# Side-chain replacements in a nanobody against a Lactobacillus IrrE-like protein

The target is an IrrE N-terminal-like domain-containing protein from Lactobacillus.

Target sequence: MNNTTKYLFNFAYDNQISIILDKKINVPFSDPKRRLVVINNYEPFPLAHEIAHILNDDPGILYFTQSKSSIEGGANKLAVKLLAEYYFDELDPELYNIDTFIRYYHIPTYLRDYCFDVIKWSKN

Starting nanobody, numbered sequentially: QVQLVESGGGSVQAGGSLRLSCAASGYNIYLYNMGWFRQAPGKEREGVAALKPLSGSTYYADSVKGRFTVSLDNAKNTVYLQMNSLKPEDTALYYCAATLALGRGRFGADRVDYWGQGTQVTVSA

Backbone model:
Amino acid sequence: MNNTTKYLFNFAYDNQISIILDKKINVPFSDPKRRLVVINNYEPFPLAHEIAHILNDDPGILYFTQSKSSIEGGANKLAVKLLAEYYFDELDPELYNIDTFIRYYHIPTYLRDYCFDVIKWSKN
Amino acid sequence: QVQLVESGGGSVQAGGSLRLSCAASGYNIYLYNMGWFRQAPGKEREGVAALKPLSGSTYYADSVKGRFTVSLDNAKNTVYLQMNSLKPEDTALYYCAATLALGRGRFGADRVDYWGQGTQVTVSA
């Protein structure tokens, strides 16, 4: 388990979110009413996305997708923010690189402009 | 559209307390880092306190540390500034601020994406 996934597990624990690993499911999903996330691997972006559904209190049971729907788009944006808080926390803002961040976490490329907004910095 | 509305300002005597509120609408509070700024007449606007909702981290200017506390009520989408042991030099117009920008929890005015209208705090000797 990589350090980002350990961070996400700790974050979920601190926010009363249960995570279950089930390697037999085809698609990660979340149940916000139960505050439950079910994953099939340790990839950070799908996990952050499902945690985001819990934080957003989205209705119903939500299966992982990279669609731009308002609910799924909201979860993607919050997932980006959650990952960015960890990835950039100790970096000098002058060293921020959006494309490295996107590539590292396999973030959907349509989110690039949002990633830029999230990691604004001053060279002064 | 994001809107920030401050309330809770007023006049108090030195040593008194006030609690400022910043009601936020039109956004998901987890997407932003929040802060309080103040501006006294003839002075530059300065950061007073900041909060990162995702981590719960808080930061304070040295001049208010130990006297002011910033907090968040997620259910009400509201950030508070509890101001205790108030001094005449705390007299200022207080602004709530929000930014998408990352970095350290405290942020400068040049990184603010949304400002409130401000609420006046006056502390008499």
């Amino acid at each position: 388990m990589n350090n980002t996934t350990k961070y996400l597990f700790n974050f979920a624990y601190d926010n009363q979110i249960s995570i279950i690993l089930d390697k037999k499911i085809n698609v990660p999903f979340s149940d916000p009413k139960r505050r439950l996330v079910v994953i099939n691997n340790y990839e950070p972006f799908p996990l952050a996305h499902e945690i985001a559904h819990i934080l957003n209190d989205d209705p119903g049971i939500l299966y992982f997708t990279q669609s731009k729907s308002s609910i799924e788009g909201g979860a993607n944006k919050l997932a980006v923010k959650l990952l960015a808080e960890y990835y950039f926390d100790e970096l000098d803002p002058e060293l921020y690189n959006i494309d490295t961040f996107i590539r590292y976490y396999h973030i959907p490329t349509y989110l690039r402009d949002y990633c830029f907004d999230v990691i604004k910095w001053s060279k002064n | 559209q994001v809107q920030l509305v401050e309330s809770g300002g007023g006049s108090v005597q030195a040593g008194g307390s006030l609690r400022l509120s910043c009601a936020a609408s039109g956004y998901n509070i987890y997407l932003y880092n929040m802060g309080w700024f103040r501006q006294a007449p003839g002075k530059e606007r300065e950061g007073v306190a900041a909060l990162k909702p995702l981590s719960g981290s808080t930061y304070y200017a040295d001049s208010v540390k130990g006297r002011f506390t910033v907090s968040l009520d997620n259910a009400k989408n509201t950030v508070y500034l509890q101001m205790n042991s108030l001094k005449p030099e705390d007299t200022a117009l207080y602004y709530c601020a929000a930014t998408l920008a990352l970095g350290r929890g405290r942020f400068g005015a040049d990184r603010v994406d949304y400002w409130g209208q401000g609420t006046q705090v006056t502390v008499s000797a």

All structures and effects described here are computed rather than measured.

## 1. N28→Y + L102→F + D110→S

The variant N28→Y + L102→F + D110→S is predicted to bind much worse than the starting design. Originally, binder N28 hydrogen-bonds to target N56, while D110 only grazes target S122. Binder L102, in CDR3, rests against target A84, E85, F88, V118 and I119 and forms a main-chain hydrogen bond with V118. The variant has no reliable placement, and the replacements cannot be judged separately.

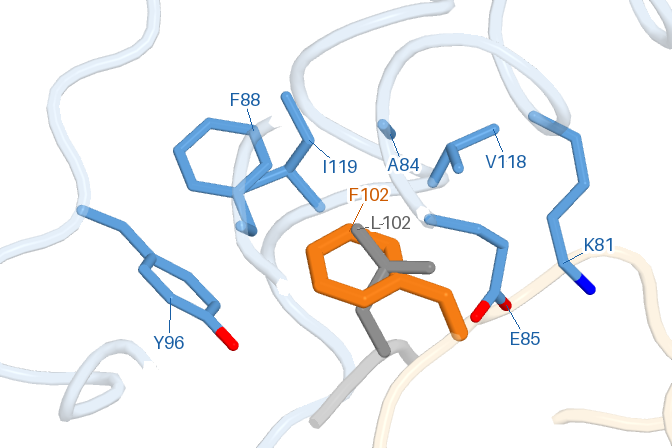
L102→F near target A84, E85, F88 and V118, with the old side chain gray, the new one orange and target residues blue. These views use one predicted model apiece and draw its polar contacts as dashes; the discussion ignores those that don't recur across predictions.

## 2. L31→I + L100→N

L31→I + L100→N is computed to be roughly neutral, so the starting design remains the current lead. In CDR1, isoleucine keeps leucine's contact with target L78, loses K77 and adds a backbone hydrogen bond to K81. In CDR3, asparagine retains the backbone bond to target K81 but gives up packing against D117.

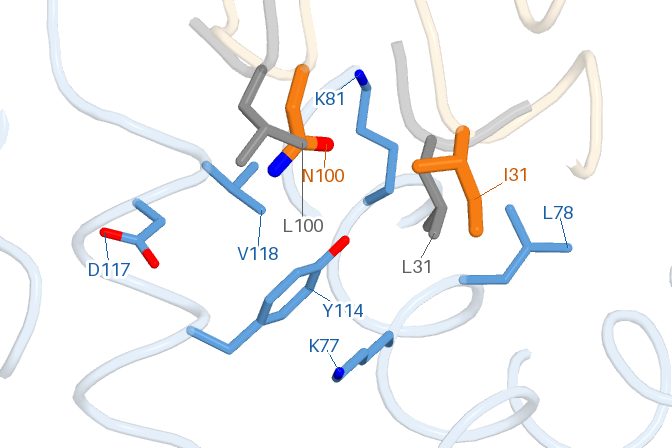
L31→I and L100→N beside target K77, L78, K81 and D117.

## 3. N33→Y

N33→Y is expected to reduce affinity sharply. The binder's asparagine lies just within reach of target K81 and E85, and with tyrosine the complex cannot be modelled reliably. A bulky ring may not fit beside these charged helical residues.

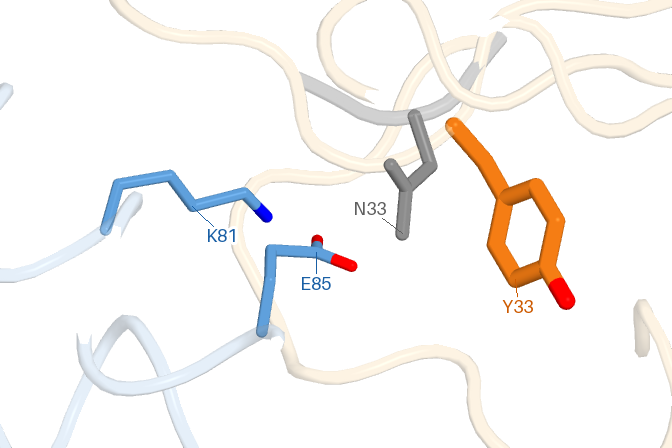
N33→Y, overlaid on the earlier design's pose, near target K81 and E85.

## 4. G103→L

With G103→L, the nanobody is predicted to bind much better, and this variant becomes the current lead. Neither residue touches the target consistently. Elsewhere, binder R104 gains packing against target P93, binder L31 gains a backbone hydrogen bond to K81, and binder L102 loses I119. Replacing a flexible glycine may steady CDR3 in a useful shape.

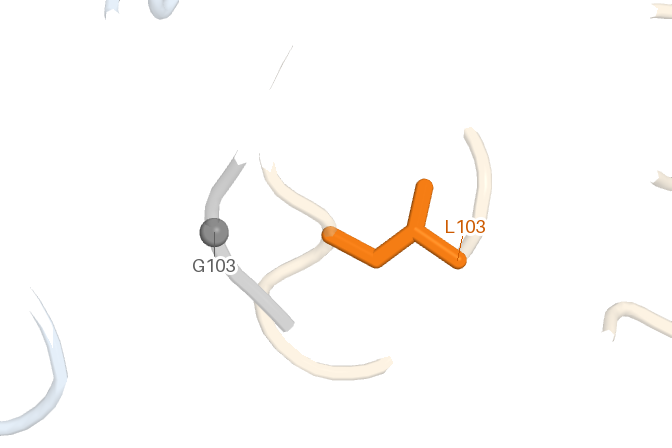
G103→L, with the old binder overlaid on the new pose and no target residue close enough to draw.

## 5. Y32→E + R111→D

Combining Y32→E + R111→D is computed to be strongly unfavorable. In the current lead, binder Y32 brushes target K81, and binder R111 hydrogen-bonds to the backbone of target K120. The more acidic variant has no dependable binding geometry, and this comparison alone cannot apportion the loss.

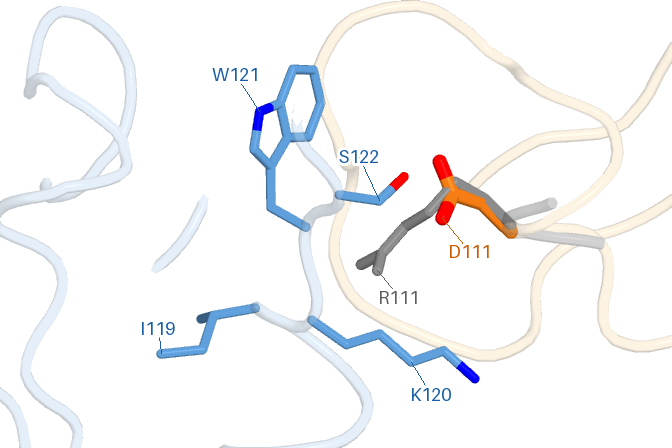
R111→D, overlaid on the earlier design's pose, near target K120, W121 and S122.

## 6. L54→Y

L54→Y is predicted to bind far worse. This CDR2 leucine nestles among target F11, L78, K81 and L82, whereas tyrosine keeps only F11 and reaches Y7 and E85 instead. The ring appears too large for this mostly nonpolar hollow. New contacts from binder Y30, K52 and L102 to target N15, D89 and I119, respectively, do not compensate.

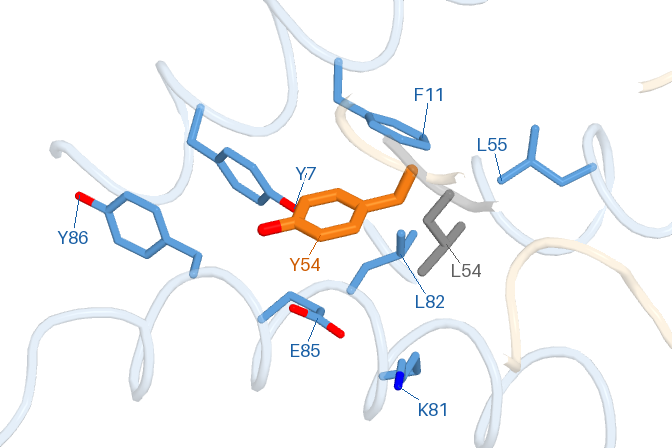
L54→Y among target Y7, F11, L82 and E85.

## 7. L31→I + R104→L

L31→I + R104→L is expected to reduce affinity. Isoleucine preserves the contacts with target K77, L78 and K81. Leucine loses arginine's hydrogen bond to the target L91 backbone and its packing against P93 and W121, while binder A101 loses target K120. The missing arginine is the likelier cause, although it is not tested alone.

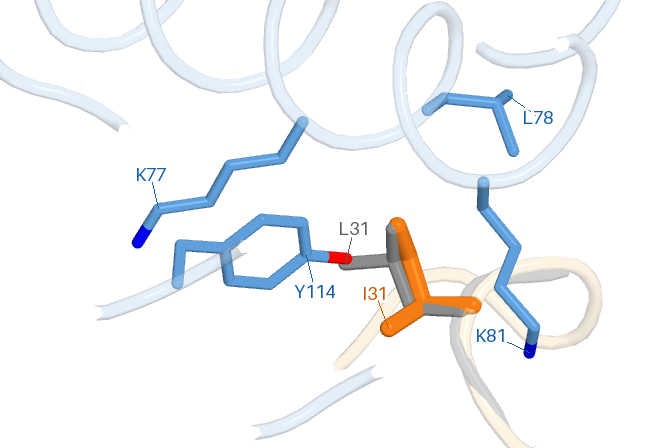
L31→I beside target K77, L78 and K81.

## 8. Y30→F + L102→W

The pair Y30→F + L102→W is computed to be highly unfavorable. Phenylalanine packs against target L55 and L78 as tyrosine does. Tryptophan keeps the main-chain bond to target V118 but shifts its packing from that residue to D89 and I119, and binder R111 loses its bond to target K120. Crowding by tryptophan is plausible, but the lost tyrosine hydroxyl could also matter.

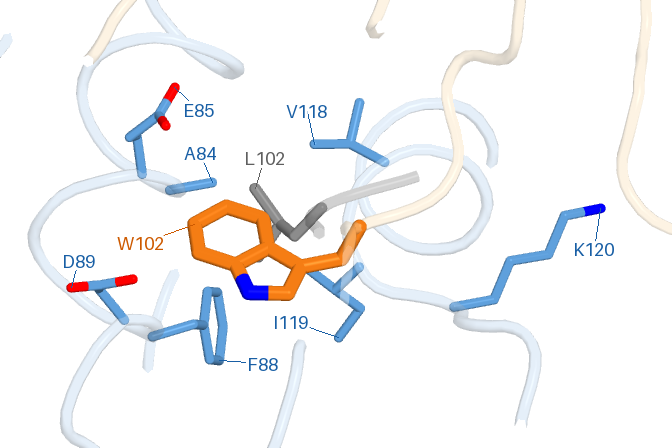
L102→W among target A84, F88, D89, V118 and I119.

## 9. R111→M

R111→M is expected to leave affinity about the same, and the current lead is retained. Methionine trades the hydrogen bond to the target K120 backbone for packing against S122, while binder R104 gains a hydrogen bond to target Y96. A positive charge therefore seems dispensable here.

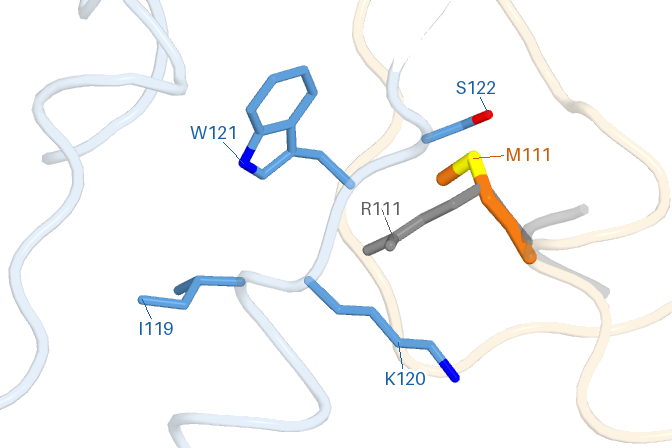
R111→M beside target K120, W121 and S122.

## 10. R111→D

On its own, R111→D is predicted to bind worse. Aspartate cannot donate arginine's hydrogen bond and makes only marginal contact with target K120, although binder R104 again reaches target Y96. Since methionine is tolerated, the cost may come from a short, acidic side chain that offers no substitute packing.

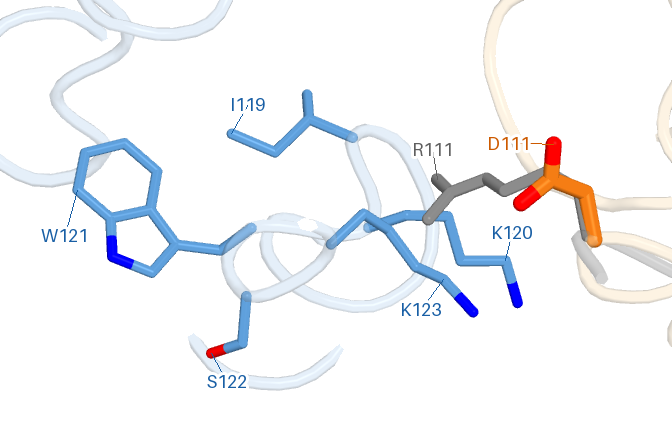
R111→D beside target K120, S122 and K123.

## 11. K52→R + L54→I + D113→P

Together, K52→R + L54→I + D113→P are computed to be unfavorable. Arginine keeps lysine's salt bridge to target E85 and adds D89. Isoleucine exchanges target L78 for E85, and proline forfeits the salt bridge to target K120.

Neighboring contacts also shift: binder Y30 leaves target L78 for F11 and N15, and binder A101 and L102 lose target K120 and A84, respectively. No single replacement can be held responsible.

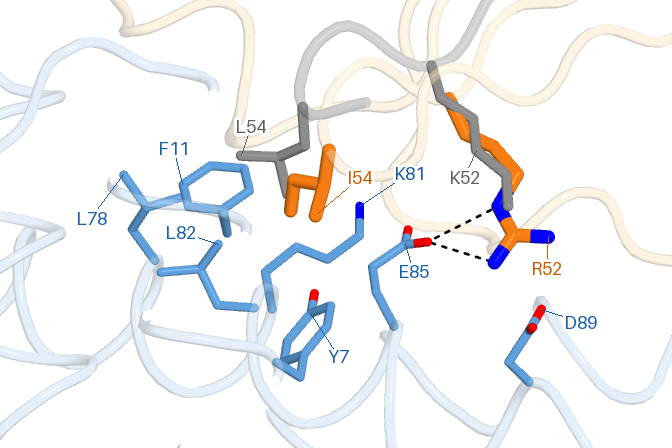
K52→R and L54→I near target F11, L78, E85 and D89.

## 12. Y32→E

Y32→E alone is expected to reduce affinity severely, which could by itself account for variant 5. Binder Y32 has only a glancing contact with target K81, yet glutamate leaves no credible model of the complex. The contacts do not explain this; the ring may support the binder's own loops.

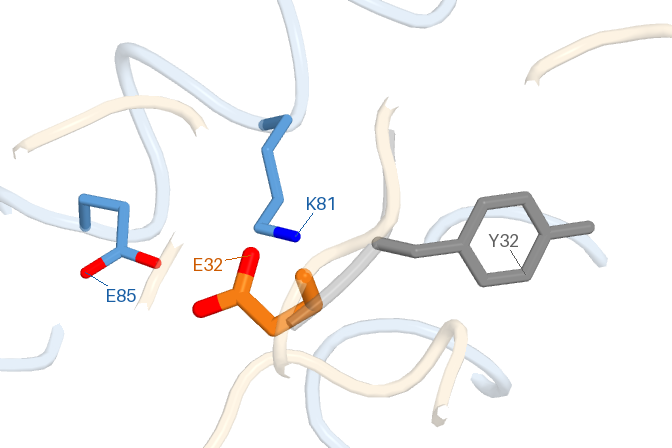
Y32→E, overlaid on the earlier design's pose, near target K81 and E85.

## 13. Y30→G

The Y30→G variant is predicted to bind much worse. The CDR1 tyrosine covers target L55 and L78, and without it the binder's placement becomes uncertain. Glycine probably leaves these helical leucines exposed and may also loosen the loop.

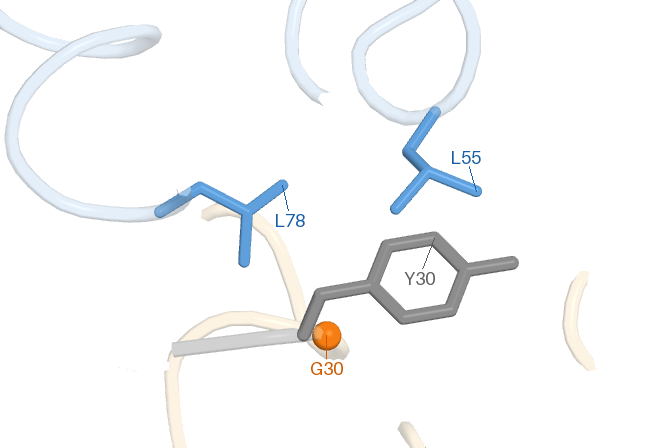
Y30→G beside target L55 and L78.

## 14. L31→Y + L102→K + R111→Y

L31→Y + L102→K + R111→Y is computed to be very unfavorable. The original residues engage target K77 and L78, the site around F88 and V118, and the K120 backbone, respectively. The variant yields no trustworthy arrangement. Burying lysine at a largely nonpolar site could be costly, but either tyrosine may contribute.

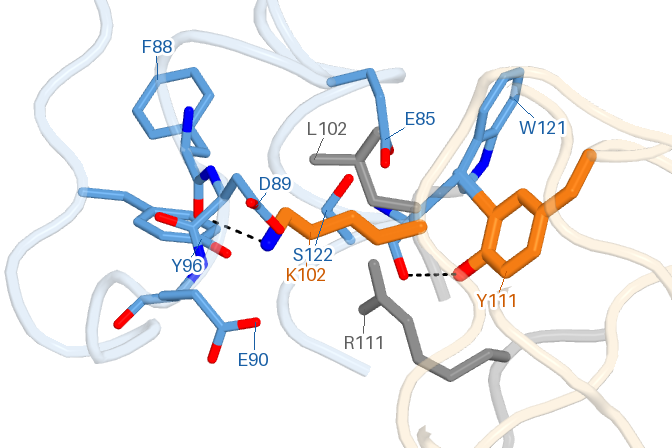
L102→K and R111→Y near target E85, F88, W121 and S122.

## 15. R106→I + G108→P

R106→I + G108→P is expected to enhance affinity, and both replacements enter the current lead. Neither CDR3 position has a persistent target contact before or after. Binder R104 gains a hydrogen bond to target Y96, and binder A101 loses target K120. That bond also appears in variants 9 and 10, so it is an insufficient explanation. Proline may stiffen the loop, though its effect is not isolated.

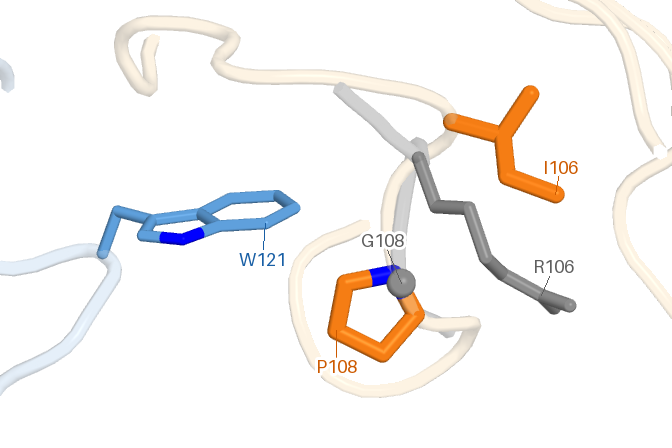
R106→I and G108→P near target W121.

## 16. L31→R + N33→D + S57→K

With L31→R + N33→D + S57→K, the nanobody is predicted to bind better, and all are carried forward. Binder D33 turns a marginal contact into a salt bridge with target K81. Binder K57 pairs with target D89, where serine has no stable contact. Binder R31 keeps the packing against target K77 and L78 but loses the backbone bond to K81, while binder L54 and L102 add packing against target E85 and K81, respectively.

The new salt bridges may outweigh the like charges now adjacent: binder R31 with target K77, and binder D33 with target E85. Individual contributions remain unresolved.

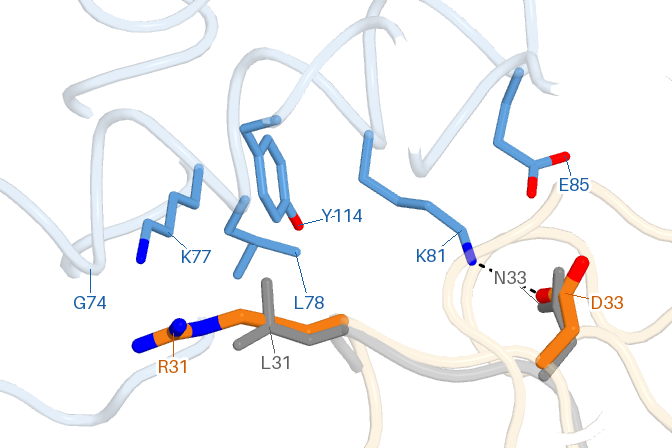
L31→R and N33→D beside target K77, L78, K81 and E85.

## The final design and the target's preferences

Variant 16 is the best overall and is predicted to bind much better than the start, with a confidently modelled interface. It carries L31→R + N33→D + S57→K + G103→L + R106→I + G108→P.

Final sequence: QVQLVESGGGSVQAGGSLRLSCAASGYNIYRYDMGWFRQAPGKEREGVAALKPLSGKTYYADSVKGRFTVSLDNAKNTVYLQMNSLKPEDTALYYCAATLALLRGIFPADRVDYWGQGTQVTVSA

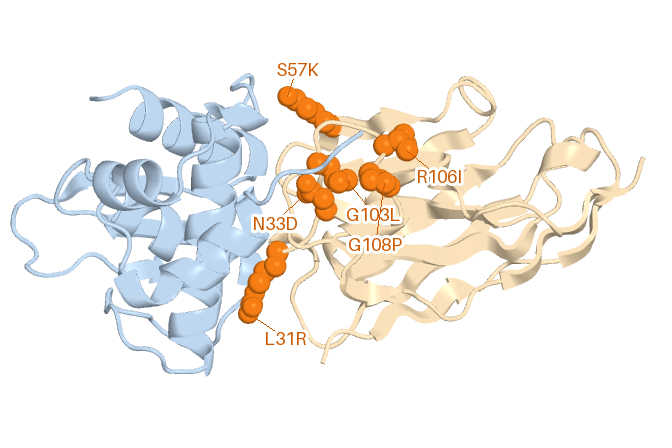
The final complex, with the target pale blue, the binder pale orange and side chains that differ from the start as orange spheres.

The predictions favor close-fitting hydrophobic side chains against the target's helices: binder Y30 over L55 and L78, binder L54 among F11, L78 and L82, and binder L102 against A84, F88 and V118. Around these, the best model pairs binder D33, K52, K57 and D113 with target K81, E85, D89 and K120, respectively, while binder R104 hydrogen-bonds to target F88, L91 and Y96.

Away from direct contact, they favor leucine at binder position 103, isoleucine and proline together at 106 and 108, and retention of Y32. Position 111 accepts arginine or methionine. They disfavor tyrosine at binder positions 33 and 54, glycine at 30, glutamate at 32 and aspartate at 111. Aromatic or charged residues at 102 and removal of R104 also look risky, though that evidence comes only from combined replacements.